# Substitutions in a nanobody against a LysR family regulator

The target was a LysR family transcriptional regulator from Dehalococcoidia, possibly a single domain of it.

Target sequence: MESRKKKTGKVVKAGAEKRSRVKYRAQGKVWMEKEGEVYMGWGRVELLERIGIYGSIAAAARSMNMSYRNAWLEVDEMNRLAPTPLVEKETGGVGGGNARLTAEGQGIIEEYNELTRKFHEFLKRFA

Starting nanobody, numbered sequentially along the chain: QVQLQESGGGLVQAGGSLRLSCAASGNSISDYAVGWYRQAPGKEREFVAGILDGITNYADSVKGRFTISRDNAKNTVYLQMNSLKPEDTAVYYCAAWKIGSGVIYWGQGTQVTVSS

A model of the two together, with the target as the first chain:
């Protein structure tokens, strides 16, 4: 979750008593960029995870309530940005949209998940 | 916290069968994605089979020979391996994770050796 309140700077306090009653938890999102473009983020990693298990872009998309067209475009964009393709698409089959993760695809899932884990451990220190 | 323990590996002649188990402790994995992976010496770890929400998937090299299944009452996932070939020789690992959680749990691996 990303807050868009940067220009306000601070929340105006209603009163010291009220602010001390509620314990909040810090939350955040992290993503990876390549040359200014979003490469890997929360939604893309989930799509990859589901492709890896289901073996199908269509099945992964359905499980996320994402259109097949959007899932296909996301895979294409990730493959363009990656050093080697993350997903190999199998053409022509009766099932249509058969797919598998490559070694790079499995690796980036693990790398992103570890980054997220470290980020959330850091955030716990602010709550 | 989830701990995974593989078992059922061993030495078997080509054409034989083995059943691997991935037993989970610490928390239920009934709604987790679970995958079996294998790594032969000098090679990268590769996907073998996966299961999530009752949907299964297999690497082409094992389709028709291997079957993944889940027994939620025992908190265990199985890999039935039939018609084994020498090229199936590897250390087999299970991994389990809740999709989007950022945490993947791995077992320690079990050796499968298929003699010709």
């Amino acid at each position: 979750m990303e807050s868009r309140k940067k220009k306000t700077g601070k929340v105006v306090k209603a009163g010291a008593e009220k602010r001390s009653r509620v314990k909040y938890r810090a939350q955040g999102k992290v993503w990876m960029e390549k040359e200014g473009e979003v490469y890997m983020g929360w939604g893309r990693v989930e799509l990859l995870e589901r492709i890896g298990i289901y073996g199908s872009i269509a099945a992964a998309a359905r499980s996320m309530n994402m259109s097949y067209r959007n899932a296909w475009l996301e895979v294409d964009e990730m493959n363009r940005l990656a050093p080697t393709p993350l997903v190999e698409k199998e053409t022509g089959g009766v099932g249509g949209g058969n797919a598998r993760l490559t070694a790079e695809g499995q690796g980036i899932i693990e790398e992103y998940n570890e980054l997220t884990r470290k980020f959330h451990e850091f955030l716990k220190r602010f709550a | 916290q989830v701990q995974l323990q593989e078992s059922g590996g061993g030495l078997v002649q080509a054409g034989g069968s083995l059943r691997l188990s991935c037993a989970a402790s610490g928390n239920s994995i009934s709604d987790y994605a679970v995958g079996w992976y294998r790594q032969a010496p000098g090679k990268e770890r590769e996907f073998v089979a996966g299961i999530l929400d009752g949907i299964t998937n297999y690497a082409d090299s094992v389709k028709g020979r291997f079957t993944i299944s889940r027994d939620n009452a025992k908190n265990t996932v199985y890999l039935q391996m039939n018609s084994l070939k020498p090229e199936d020789t590897a250390v087999y690992y299970c991994a389990a994770w809740k999709i989007g959680s950022g945490v993947i749990y791995w077992g320690q691996g079990t050796q499968v050796t298929v003699s010709s």

All structures and binding effects were computed rather than measured.

## 1. I to D at position 99

In CDR3, I99 packed against target E46, E49 and R50. The aspartate mutant scored below the starting design and had no reliable pose. It probably lost nonpolar contact while bringing negative charge near the glutamates.

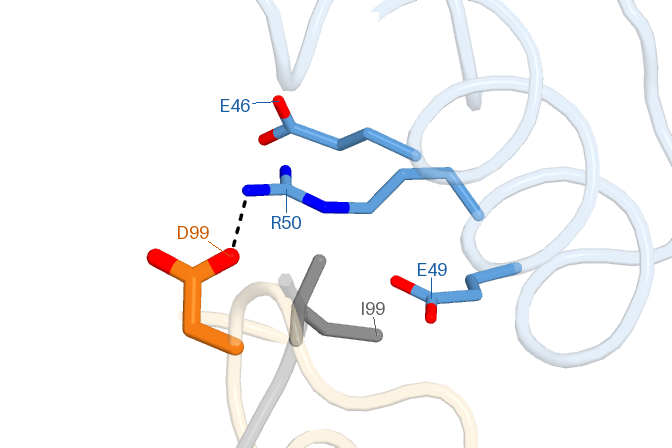
I to D at position 99 beside target E46, E49 and R50, with the old side chain gray, the new one orange and target residues blue. Each close-up shows one of several predicted models, with close polar atoms joined by dashes; the description keeps to bonds found in a majority of the models.

## 2. V to I at position 34, G to L at position 50

V34 in CDR1 and G50 in CDR2 both grazed target I53. Predicted affinity was lower with the pair, and the placement became uncertain. Either larger side chain may have crowded the interface.

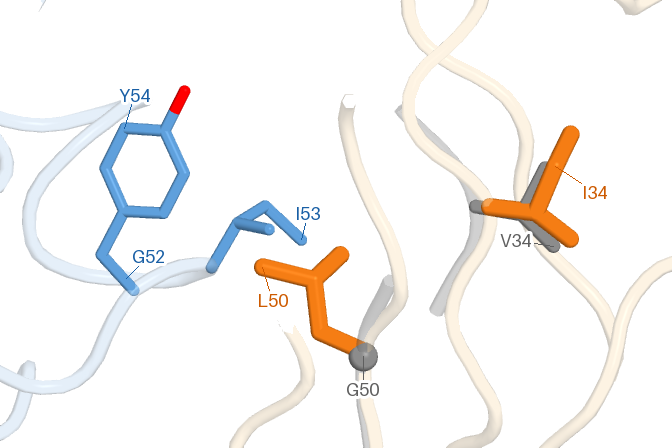
The substitutions at 34 and 50, overlaid on the earlier pose, near target G52, I53 and Y54.

## 3. G to E at position 100

The backbone of G100 in CDR3 hydrogen-bonded to target E49. This mutant scored level with the starting design, which remained the current lead.

The pose shifted, leaving E100 only brushing target E49 and N113. Binder Y37, E44 and F47 gained contacts with target G52, R100 and Y54, respectively, while binder D53 and I99 lost some of theirs. Gains and losses apparently cancelled.

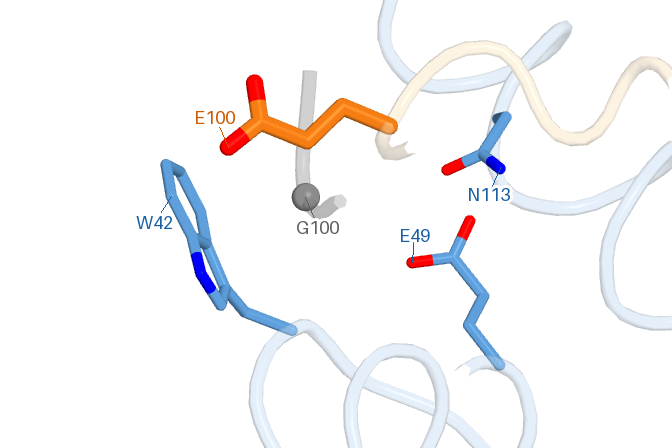
G to E at position 100, with target W42, E49 and N113.

## 4. A to P at position 33, G to F at position 102

A33 in CDR1 rested on target I53, and G102 in CDR3 lightly touched target N113 and R117. Together the substitutions were predicted to destabilize the complex, and no dependable pose emerged. Proline's rigidity or phenylalanine's bulk could have been responsible.

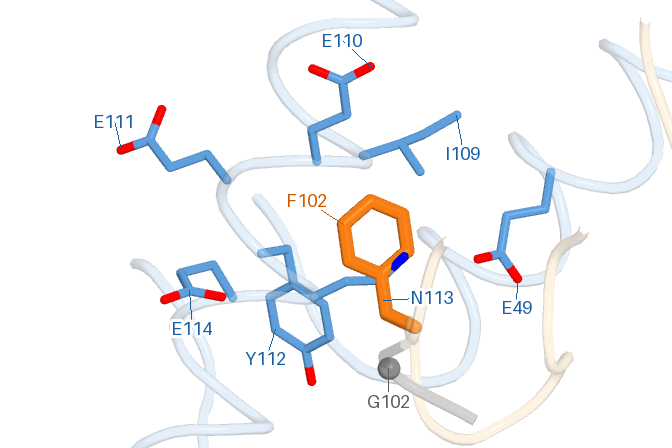
G to F at position 102, overlaid on the earlier pose, near target E49, I109, E110 and N113.

## 5. L to K at position 52

L52 in CDR2 lay against target I53 and Y54. Lysine scored below the current lead and left the binding mode unresolved. A charge was probably unwelcome against this hydrophobic patch.

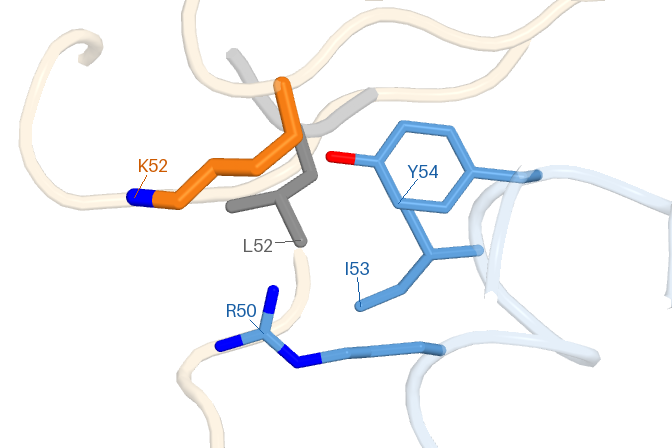
L to K at position 52, with target R50, I53 and Y54.

## 6. G to S at position 102, I to T at position 104

Both CDR3 residues skimmed target N113, and G102 also reached target R117. The mutant had lower predicted affinity and could not be placed with confidence. Such faint contacts did not explain the decline.

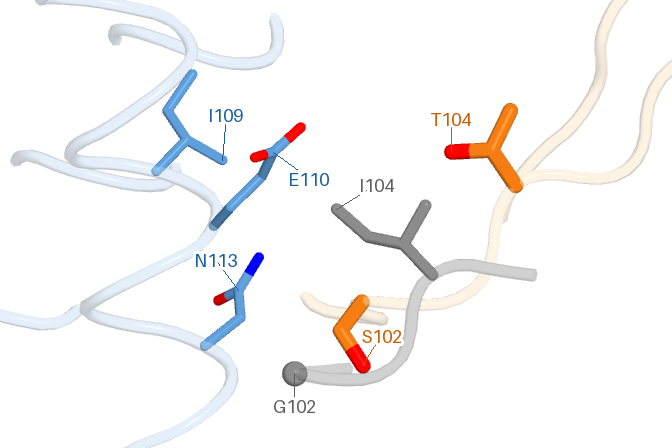
The substitutions at 102 and 104, with target I109, E110 and N113.

## 7. A to G at position 33

The methyl group of A33 sat against target I53. Removing it was predicted to stabilize the complex greatly, and this mutant became the current lead.

G33 hardly touched I53, but the nanobody settled differently. In its framework, Y37 hydrogen-bonded to the backbone of target G52, and F47 packed against target Y54 and G55. Binder D53 lost its hydrogen bond to Y54. The extra room probably allowed a better overall fit.

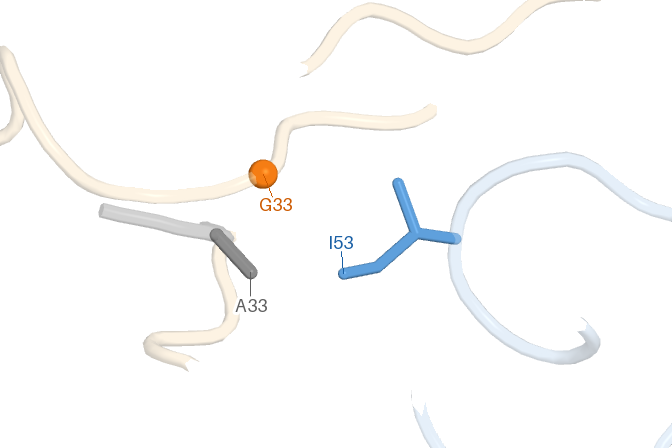
A to G at position 33, with target I53.

## 8. I to Y at position 99

In the current lead, I99 contacted target E46, E49 and I53. Predicted affinity was far lower with tyrosine, which gave no trustworthy pose. Since aspartate had also scored lower, the site seemed to prefer a compact, nonpolar side chain.

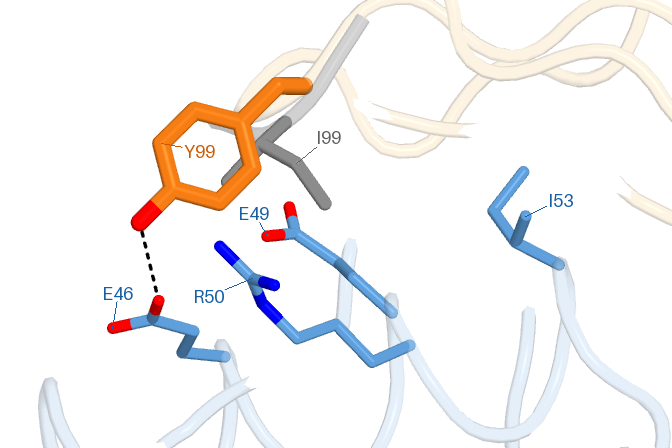
I to Y at position 99, with target E46, E49, R50 and I53.

## 9. L to A at position 52

L52 packed against target I53 and Y54 and made a backbone hydrogen bond to Y54. Alanine left predicted affinity essentially unchanged and was not adopted.

A52 kept the bond and the packing with Y54 but lost I53. Binder D53 gained a salt bridge to target R50, while binder I99 lost contact with target E49. Leucine's bulk thus appeared dispensable, even though lysine had been poorly tolerated.

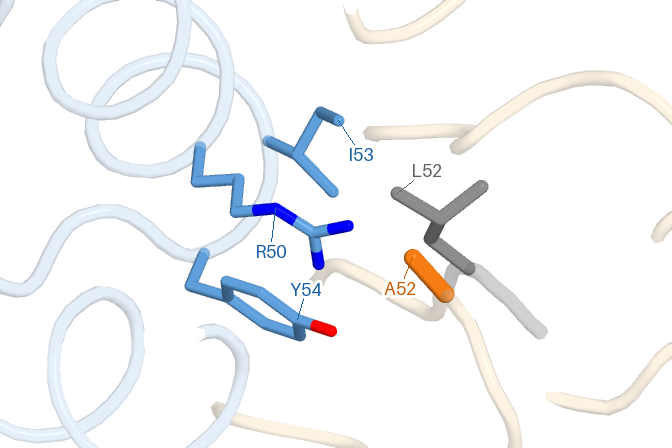
L to A at position 52, with target R50, I53 and Y54.

## 10. I to E at position 55, W to R at position 97

I55 in CDR2 touched target Y54 and S63, while W97 in CDR3 spread across target E49, G52, I53, L101 and I109. The double mutant scored above the current lead and replaced it.

E55 stayed against Y54. R97 still packed against E49 and I53 and added a hydrogen bond to target Q106, as did the backbone of binder G102. Binder L52 lost its packing with Y54. Arginine's long stem and polar tip may have suited this mixed surface, although either substitution could have contributed.

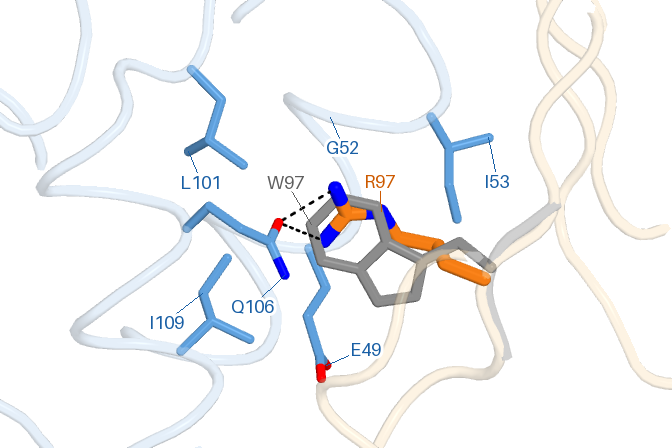
W to R at position 97, with target E49, G52, I53, L101, Q106 and I109.

## 11. V to K at position 103, I to R at position 104

In CDR3, V103 had no consistent target contact, and I104 leaned on target Q106. The mutant scored about even with the current lead and was set aside. R104 kept the contact with Q106, while K103 only grazed target Q106 and E110. Neither charge formed a salt bridge, perhaps explaining the flat result.

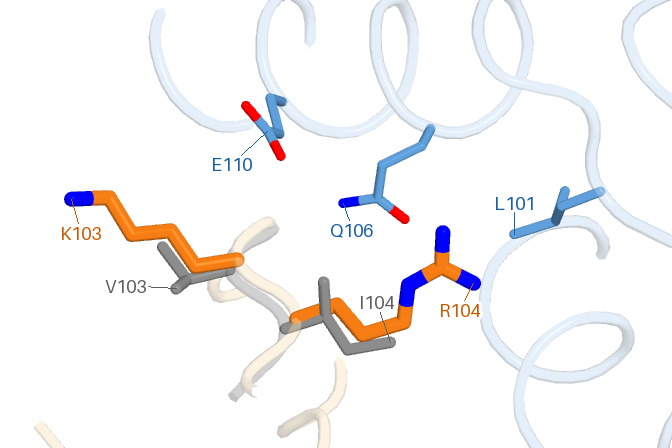
The substitutions at 103 and 104, with target L101, Q106 and E110.

## 12. G to R at position 33, Y to F at position 58

G33 made slight contact with target I53, as did Y58 in CDR2 with target N98. This pair was predicted to destabilize the complex severely and yielded no clear pose. Arginine plausibly overfilled the space that glycine had opened, though the loss of the tyrosine hydroxyl was not tested separately.

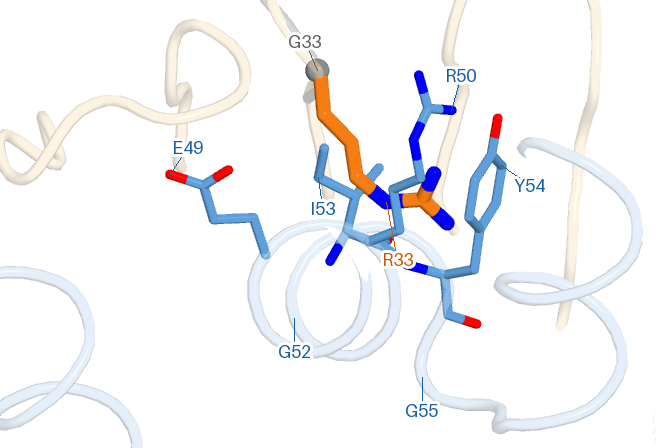
G to R at position 33, overlaid on the earlier pose, near target E49, R50, I53 and Y54.

## 13. S to Q at position 101, I to Q at position 104

S101 in CDR3 brushed target E49 and N113, and I104 packed against target Q106. Predicted affinity was higher with the two glutamines, so both were carried into the current lead.

Q101 made a backbone hydrogen bond to N113, while Q104 retained only a faint contact with Q106. The loop may have sat better along the target helix, but neither substitution could be credited alone.

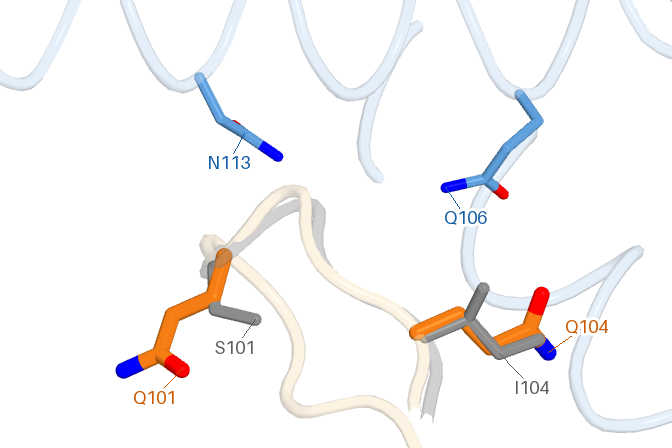
The glutamine substitutions at 101 and 104, with target Q106 and N113.

## 14. E to Y at position 55, N to L at position 57

In CDR2, E55 lay against target Y54 and S63. N57 packed against target Y54 and A59 and hydrogen-bonded to the Y54 backbone. The mutant scored far below the current lead, with its placement in doubt. Leucine's side chain could not supply that bond, and tyrosine may have been too bulky.

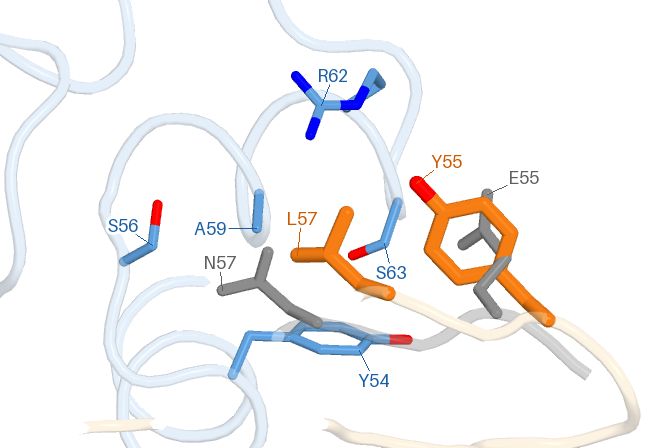
The substitutions at 55 and 57, with target Y54, S56, A59, R62 and S63.

## 15. L to W at position 52, I to Y at position 99

L52 touched target I53 and made a backbone hydrogen bond to target Y54, while I99 contacted target E46, E49 and I53. Predicted affinity was much lower, and no convincing pose was found. Tyrosine at 99 had already scored far lower alone, so tryptophan's effect remained unknown.

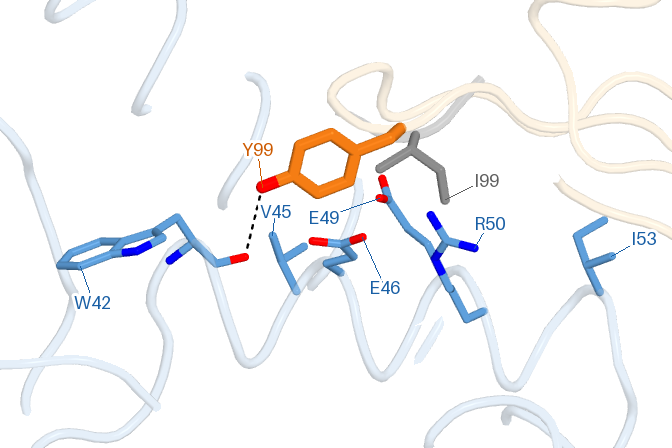
I to Y at position 99, with target W42, V45, E46, E49, R50 and I53.

## 16. R to S at position 97

R97 packed against target E49 and I53 and hydrogen-bonded to target Q106. Serine scored below the current lead and was not kept. It merely grazed I53, probably lacking the reach that both arginine and tryptophan had offered.

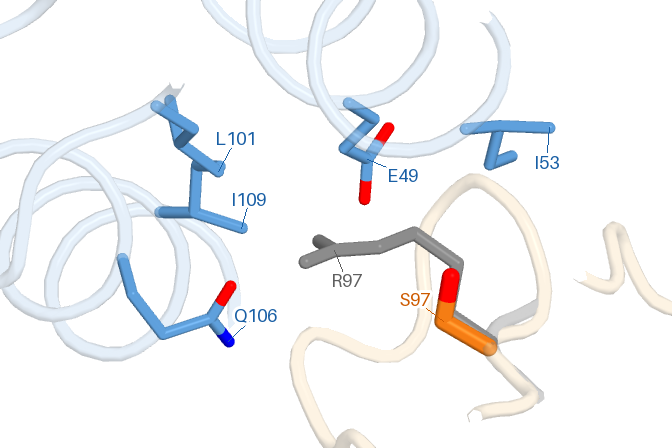
R to S at position 97, with target E49, I53, L101, Q106 and I109.

## The resulting design and the target's preferences

Mutant 13 was the best overall, with a confidently modelled interface and far higher predicted affinity than the starting design. It carried G33, E55, R97, Q101 and Q104.

Final sequence: QVQLQESGGGLVQAGGSLRLSCAASGNSISDYGVGWYRQAPGKEREFVAGILDGETNYADSVKGRFTISRDNAKNTVYLQMNSLKPEDTAVYYCAARKIGQGVQYWGQGTQVTVSS

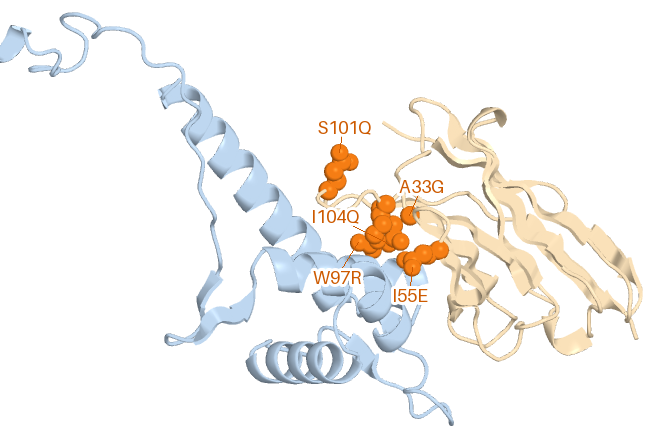
The final complex, with the target pale blue, the binder pale orange and the side chains that differ from the start as orange spheres.

The predictions favored a binder fitted closely around target I53 and Y54. Glycine at binder position 33 gave the largest gain, apparently letting framework Y37 and F47 engage the target. In CDR2, position 52 accepted leucine or alanine, E55 lay against target Y54, and N57 offered a polar side chain to that residue's backbone.

In CDR3, the predictions favored compact, nonpolar isoleucine at 99 and a long side chain at 97, where arginine both packed and hydrogen-bonded. Backbone hydrogen bonds from binder positions 100, 101 and 102 reached target E49, N113 and Q106, respectively. Added positive charge at 103 and 104 brought no predicted benefit.

The predictions argued against aspartate or tyrosine at 99, lysine at 52 and serine at 97. With less certainty, since these were tested only in pairs, they also disfavored larger residues at 33, 50 and 102 and the replacement of N57.